Side-chain replacements in a nanobody designed against a bacterial cupin barrel protein

The target, a Cupin 2 conserved barrel domain-containing protein, had this sequence: MTKQALTEPDTIAPLADQASPDMYAELVNTGVSRLARMVMPPGATDAPHRLPEEIVYFIRGGTLSIRLEDGTSVEKEVADGEVMHNGPWTHQVTNAGENEIEAIIFERLDNDIEGADNG

The starting nanobody (VHH) had this sequence: QVQLVETGGGLVQTGGSLRLSCKASGRTLSIFVVGWFRQAPGKERDFVAKILLNFDSTTYADSVKGRFTISRDNASNMVYLLMNNLKPEDTAVYYCAARRGDSGDMNRPEYYDYWGQGTQVTVSS

Predicted starting complex, target first:
């Protein structure tokens, strides 16, 4: 069966707390970085949303099913205290487990800074 | 910056096998995807396979499904393309490519930021 793309071509998905305010809350926004909190009950699916480069700290882990922009899905089991680092992406998340998942999401809004040593 | 280097190309008979390697070095944190592409003479650079590093999720072009396997070694920053049952139409320069984020269509070469120099694979009939 052909996978349906997560969003229409040429559209930009909203940020997580704009798309799913019942599961995401902005805690801090400095203009160059953002901290958000995610709380997903068992079985919940959020709305498609865009994230910049991010670091995620899972306060309470579980099983995530993540639908990617091209419509394919991946599964990832994350432990309590696990850290995940991702470049920019657009996705839709389902809590595929039996327990609530809670995470703190740090977002880098000011993208790559020129002149950094890349050796 | 990220540097990618392919190895493992060569000449092989129809039905044979090769394993290509792609070594990433430099600032490799947050690489989201590594892809293999190939370019036959006079043709565009075509998608072969990709792997999403945080998920070990693999995707293959229809023409190589069941014959090619992409994999990686977490410890060594190596991504491999095992190519079995090679056919003359697989003859091409093979490139590995990488991107830090998802662009929504990572089967297209223009969405990859970093590229290796390529390694030639020639499949004789």

The site combined target strands, bearing Ile66, Val74, Lys76, Met84 to Asn86 and Trp89, with loops bearing Glu69, Asp70, Gly87 and Pro88. The binder met it through all three of its binding loops, CDR1 to CDR3. Residues are numbered sequentially along each chain, without an antibody scheme. All structures and binding effects here were computed, and none was measured. Each design was built on the best one so far, the baseline, and compared with it.

The first design made p.Asp102Tyr in CDR3. The aspartate had packed on target Trp89 and shared a backbone hydrogen bond with target Pro88, but lay near the like charge of target Glu69. For this variant, the interface was predicted to bind better, and it became the baseline. Tyrosine kept both contacts and added packing and a hydrogen bond with target Asn86. The pose shifted, bringing binder Leu29 and Phe32 against target His85. Exchanging a repelled charge for a ring that could both pack and hydrogen-bond probably explained the gain.

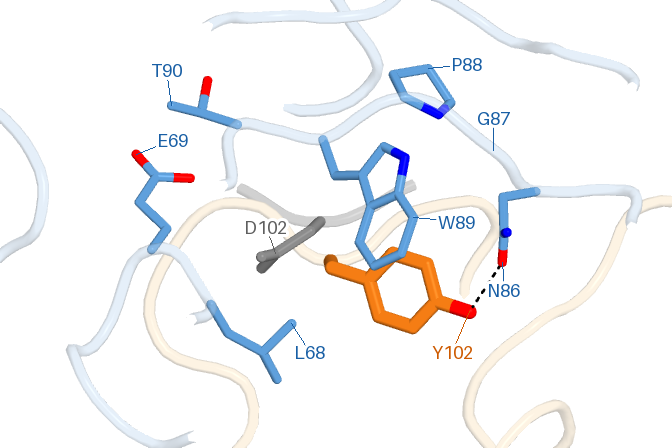
The p.Asp102Tyr replacement near target Glu69, Asn86, Pro88 and Trp89, with the old side chain gray, the new one orange and target residues blue. Dashes in these pictures mark polar contacts in a single prediction; the discussion ignores those that don't recur across predictions.

Next came p.Gly101Phe, at a CDR3 glycine that only grazed target Pro88. The predicted effect on affinity was detrimental. No reliable pose emerged, leaving no contacts to interpret, but the loop may have needed glycine's small size or backbone freedom.

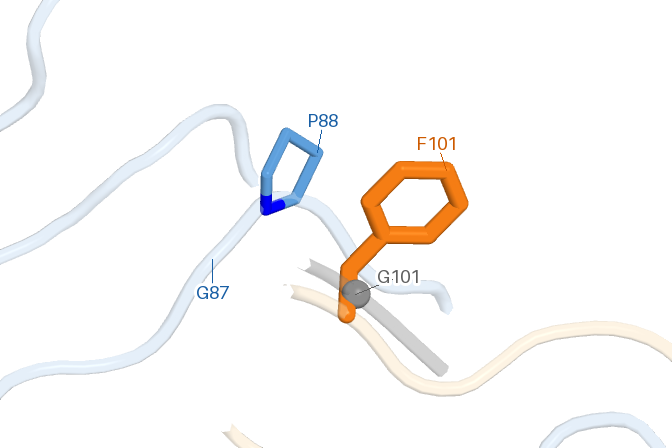
The p.Gly101Phe replacement beside target Gly87 and Pro88.

Another design paired p.Leu53Pro with p.Tyr102Asp. Leu53, in CDR2, had no consistent target contact, while Tyr102 engaged target Asn86, Pro88 and Trp89. Modelled binding was far weaker than the baseline's, and the binder could not be placed with confidence. Restoring aspartate undid the earlier gain, and proline may also have distorted CDR2, though their shares could not be separated.

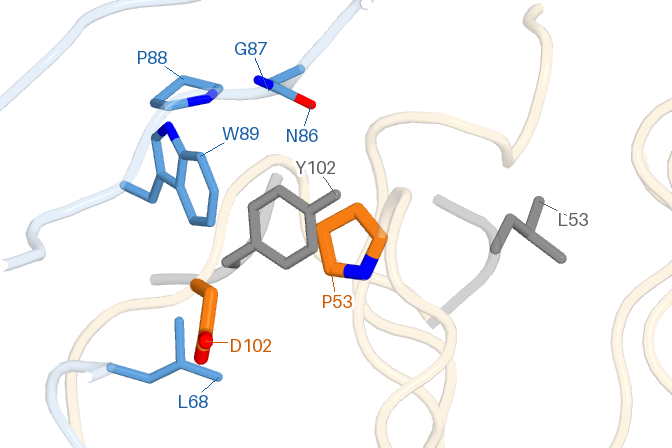
The p.Leu53Pro and p.Tyr102Asp replacements, with target Asn86, Pro88 and Trp89.

The p.Asn54Asp replacement altered a CDR2 residue that hydrogen-bonded to target Asn86, to the backbone of target His85 and, through its own backbone, to target Lys76. With it, the binder was expected to grip more loosely than the baseline. The pose was uncertain. Aspartate has nearly the same shape but is charged and lacks the amide's hydrogen-bond donor, which this polar network probably used.

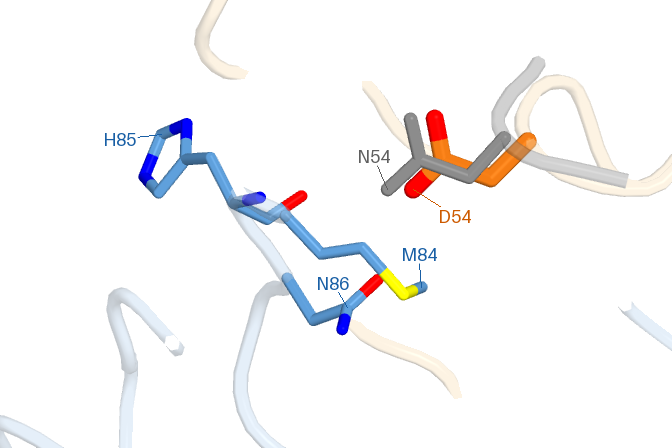
The p.Asn54Asp replacement beside target Met84, His85 and Asn86.

In CDR1, p.Phe32Val removed a ring that lay against target His85, Asn86 and Gly87. The replacement spared predicted affinity, and the baseline stayed. Valine only brushed target His85 and Asn86, while binder Asn54 gained packing on target Met84. The ring seemed dispensable in this setting.

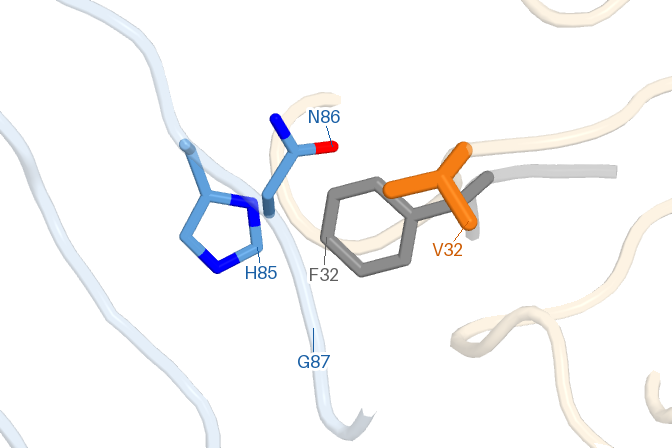
The p.Phe32Val replacement beside target His85, Asn86 and Gly87.

The p.Met106Phe design changed a CDR3 residue in faint contact with target Leu68 and Asp70. Its computed bond with the target was about as strong as the baseline's, and it was not kept. Phenylalanine packed on both residues, but binder Leu29 lost its backbone hydrogen bond to target His85, perhaps cancelling the benefit.

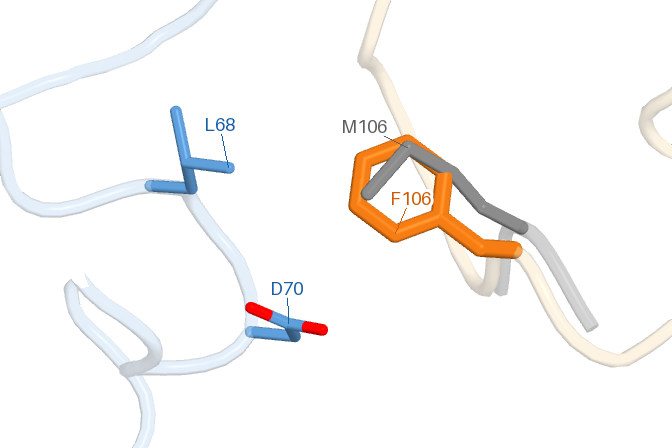
The p.Met106Phe replacement beside target Leu68 and Asp70.

In CDR2, p.Phe55Asn replaced a ring resting on target Ile66, Val74, Lys76 and Trp89. The interface was predicted to bind far worse, and no dependable pose was found. A small polar amide was probably a poor cover for this largely hydrophobic patch, to which even lysine can contribute its hydrocarbon stem.

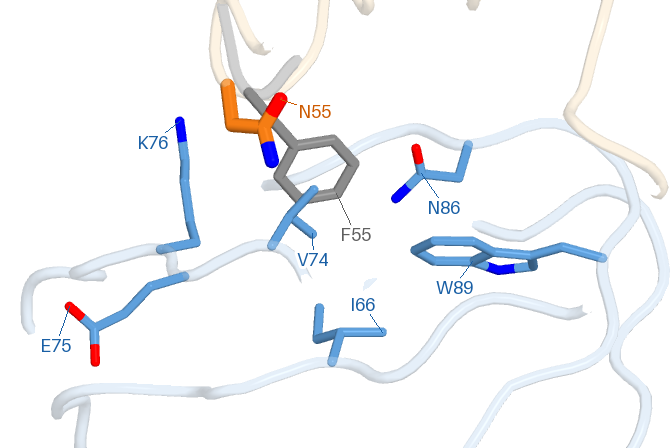
The p.Phe55Asn variant laid onto the earlier design's pose, with target Ile66, Val74, Lys76 and Trp89.

The following design combined p.Phe32Leu and p.Phe55Trp, changing the ring on target His85 to Gly87 and the ring on the hydrophobic patch. Essentially no effect on affinity was expected, so the baseline stood. Leu32 packed on target Asn86 and Trp89, while Trp55 kept the old contacts and reached target Leu64 and Met84. The patch apparently had room for a larger ring, although the pair gained nothing overall.

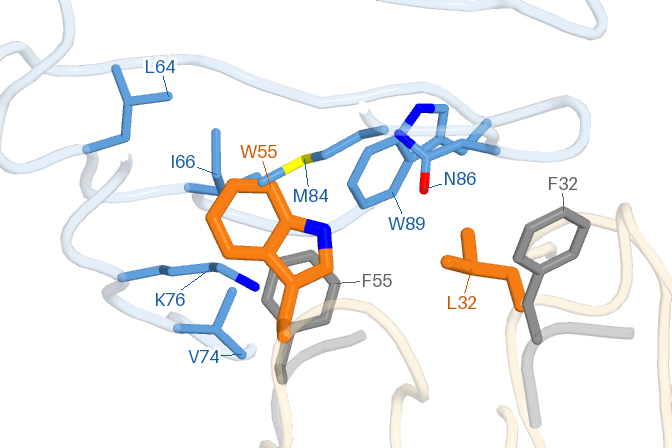
The p.Phe32Leu and p.Phe55Trp replacements among target Leu64, Ile66, Val74, Met84, Asn86 and Trp89.

With p.Gly101Trp, the glycine grazing target Pro88 was changed again. Predicted binding was weaker than the baseline's. Tryptophan packed on that proline, but the pose moved: binder Phe32 left target His85 and Gly87 for Trp89, and binder Tyr102 traded its hydrogen bond to target Asn86 for one to Asp70. As with phenylalanine, the loop seemed to accommodate a side chain poorly here.

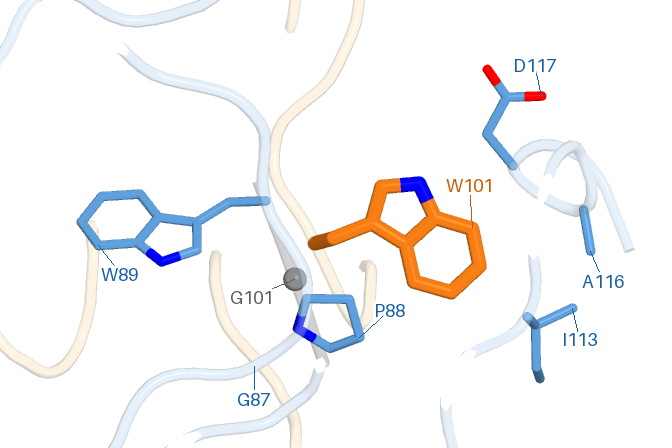
The p.Gly101Trp replacement near target Gly87, Pro88, Trp89 and Ile113.

The p.Ser57Thr replacement added a methyl group to a CDR2 residue just within reach of target Val74. The binder was expected to grip about as tightly as the baseline, which was retained. Threonine packed on the valine, a contact presumably too small to matter.

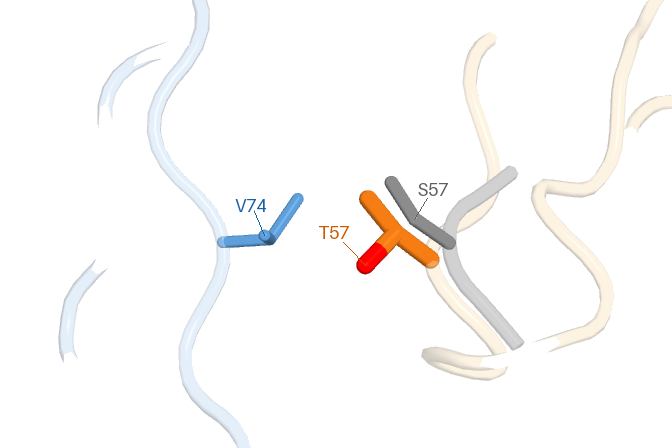
The p.Ser57Thr replacement beside target Val74.

Then p.Phe55Ile was paired with p.Arg99Ile. Phe55 covered the hydrophobic patch, whereas Arg99, in CDR3, made no lasting target contact. Together they compromised predicted affinity. Ile55 reached only target Val74 and Trp89, Ile99 stayed out of contact, and binder Asn54 lost its hydrogen bond to target Asn86. Isoleucine's branching near the backbone may have fitted poorly at either position, but neither change was tested alone.

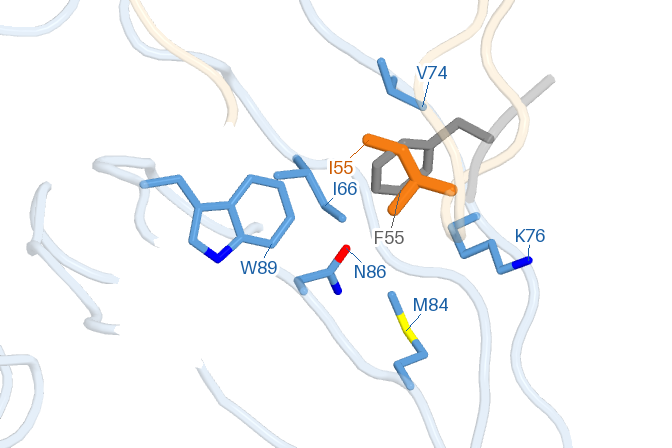
The p.Phe55Ile replacement among target Ile66, Val74, Lys76 and Trp89.

The p.Phe55Leu design replaced the same ring on target Ile66, Val74, Lys76 and Trp89. Its modelled bond with the target was about as strong as the baseline's, and it was not adopted. Leucine packed only on target Trp89, and binder Leu29 and Asn54 lost hydrogen bonds. Compensation may have come from binder Asp56 forming a salt bridge with target Lys76 and binder Phe32 meeting target Glu53. An aromatic ring thus seemed optional at position 55.

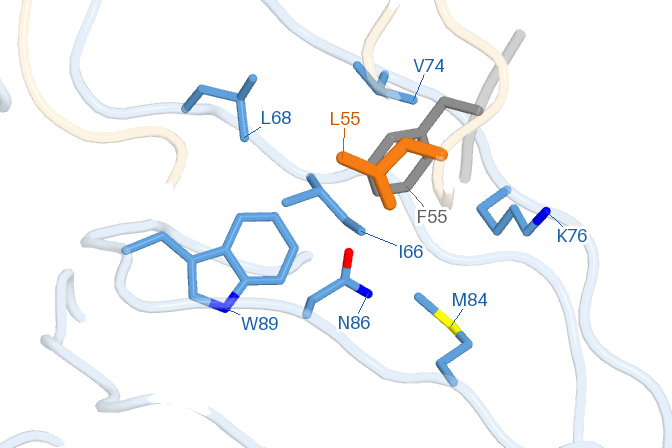
The p.Phe55Leu replacement among target Ile66, Val74, Lys76 and Trp89.

In CDR3, p.Arg100Leu replaced an arginine that by then only skimmed target Gly87 and Pro88. The interface was predicted to bind better, making this the baseline. Leu100 formed a backbone hydrogen bond with target Gly87. In the shifted pose, binder Arg27 made a salt bridge with target Glu53, binder Tyr102 packed on target Leu68, and binder Phe32 moved toward target Trp89, while the Leu29 bond to the target was lost. Since the leucine side chain made no contact, it probably acted by reseating the loop.

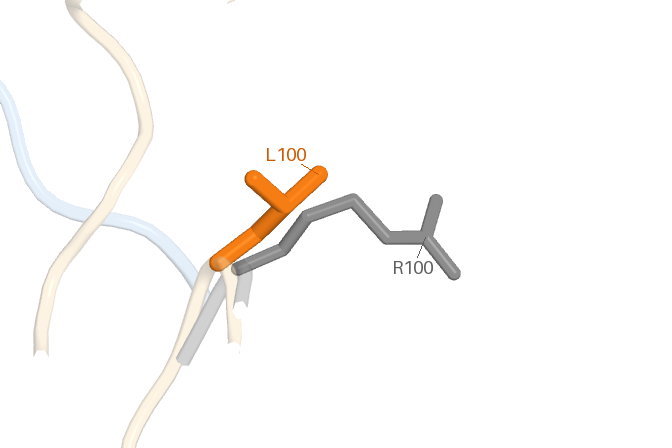
The p.Arg100Leu replacement, with no target residue close enough to be drawn.

The next design joined p.Leu100Ser to p.Ser103Tyr. Leu100 held the backbone bond to target Gly87, and Ser103 lightly touched target Glu69. The expected effect on affinity was detrimental. Tyr103 packed on target Pro88 and Ile113, but the pose shifted, losing that backbone bond and the salt bridge from binder Arg27. Either replacement could have unseated the loop.

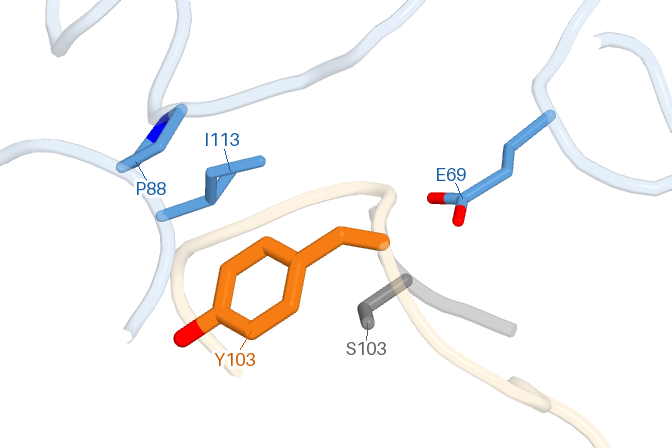
The p.Ser103Tyr replacement near target Glu69, Pro88 and Ile113.

The p.Phe32Val replacement returned alongside p.Ser103Ala. Phe32 now packed on target Asn86 and Trp89, and Ser103 grazed target Glu69. Computed binding was weaker than the baseline's. Both new side chains made only glancing contacts, and the pose moved, taking binder Tyr102 off target Leu68 and Asp70. Valine had been tolerated earlier, so the ring may have mattered more in this baseline, or the serine hydroxyl may have been missed.

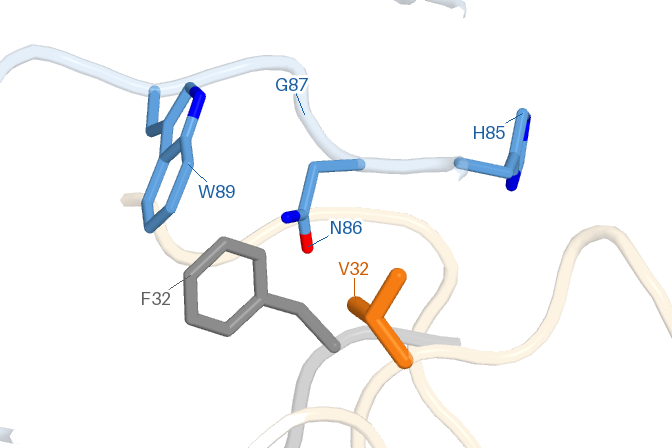
The p.Phe32Val replacement beside target His85, Asn86, Gly87 and Trp89.

Another CDR3 design combined p.Arg99Leu and p.Gly104Ser. Arg99 lacked a regular target contact, and Gly104 brushed target Glu69 and Asp70. The binder was predicted to grip more tightly, and both replacements entered the baseline. Ser104 packed on target Glu69, while Leu99 remained out of contact. A pose shift returned binder Leu29 and Phe32 to target His85 and took binder Tyr102 off target Asp70. The serine contact or a change in loop shape could have helped, but neither replacement was isolated.

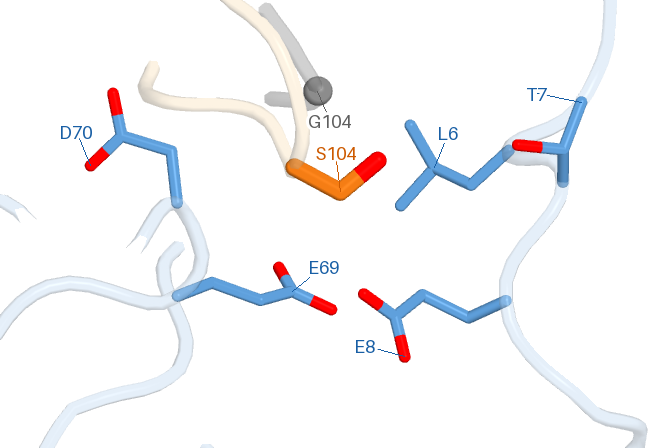
The p.Gly104Ser replacement near target Glu69 and Asp70.

Then came p.Asn54Leu with p.Ser104Arg. Asn54 hydrogen-bonded to target Lys76, His85 and Asn86, and Ser104 rested on target Glu69. The pair severely compromised predicted affinity. Leu54 packed on target Met84 and Trp89, Arg104 formed a salt bridge with target Glu69, and the shifted pose took binder Phe55 off target Met84. Losing the asparagine's hydrogen bonds was a plausible cause, consistent with the aspartate result, though arginine may have contributed.

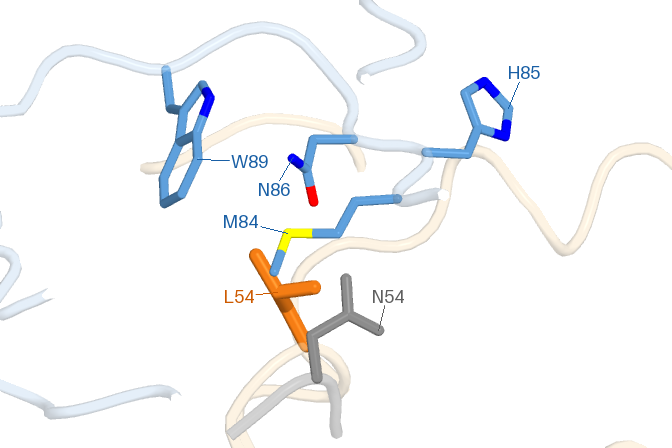
The p.Asn54Leu replacement beside target Met84, His85, Asn86 and Trp89.

The p.Gly101Asn design put a polar side chain where glycine skimmed target Gly87 and Pro88. Its predicted bond with the target was far weaker than the baseline's. Asparagine packed on the proline, but neighboring binder Tyr102 lost its packing on target Gly87 and its backbone bond to Pro88. With aromatic and polar replacements both costly, the likeliest explanation was a loop shape that depended on glycine.

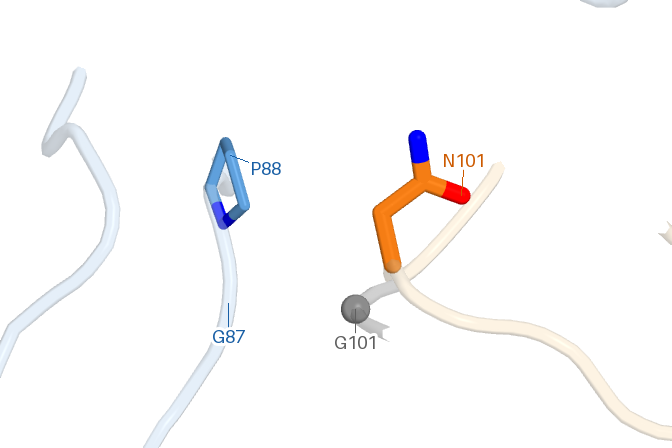
The p.Gly101Asn replacement beside target Gly87 and Pro88.

The best design overall carried p.Arg99Leu, p.Arg100Leu, p.Asp102Tyr and p.Gly104Ser. It was predicted to bind far better than the starting nanobody, with moderate confidence in the modelled interface.

Its sequence was: QVQLVETGGGLVQTGGSLRLSCKASGRTLSIFVVGWFRQAPGKERDFVAKILLNFDSTTYADSVKGRFTISRDNASNMVYLLMNNLKPEDTAVYYCAALLGYSSDMNRPEYYDYWGQGTQVTVSS

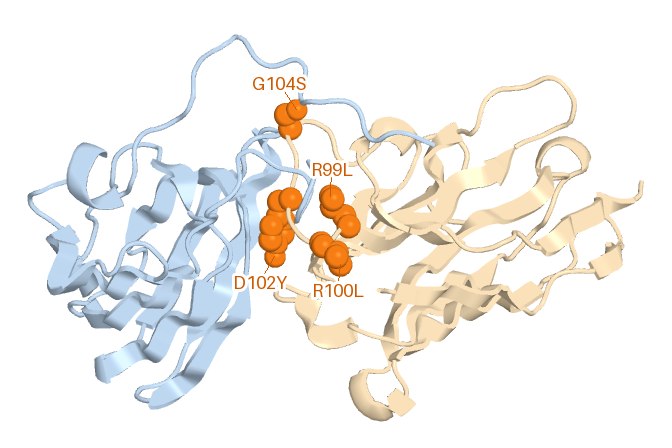
The whole final complex, with the target pale blue, the binder pale orange and side chains differing from the start as orange spheres.

The predictions favored a binder that followed the target from Met84 to Trp89 and covered the adjacent hydrophobic patch. Binder positions 54, 55 and 102 appeared to carry the interface. Position 54 favored asparagine, with an amide able to bond to target His85 and Asn86. Position 55 favored a sizeable hydrophobic side chain over target Ile66, Val74 and Trp89, with phenylalanine retained, leucine tolerated and tryptophan tolerated alongside Leu32. Position 102 favored tyrosine against target Asn86 and Trp89, preceded by glycine at 101.

In support, the predictions favored leucine at binder position 100, Leu99 and Ser104 as a pair, and, less firmly, phenylalanine at 32. They argued against aspartate at 54 or at 102 near target Glu69, a small polar residue at 55, and every side chain tried at 101. Extra packing at 57 or 106 brought no predicted gain, and new contacts elsewhere did not make up for disturbing the central ones.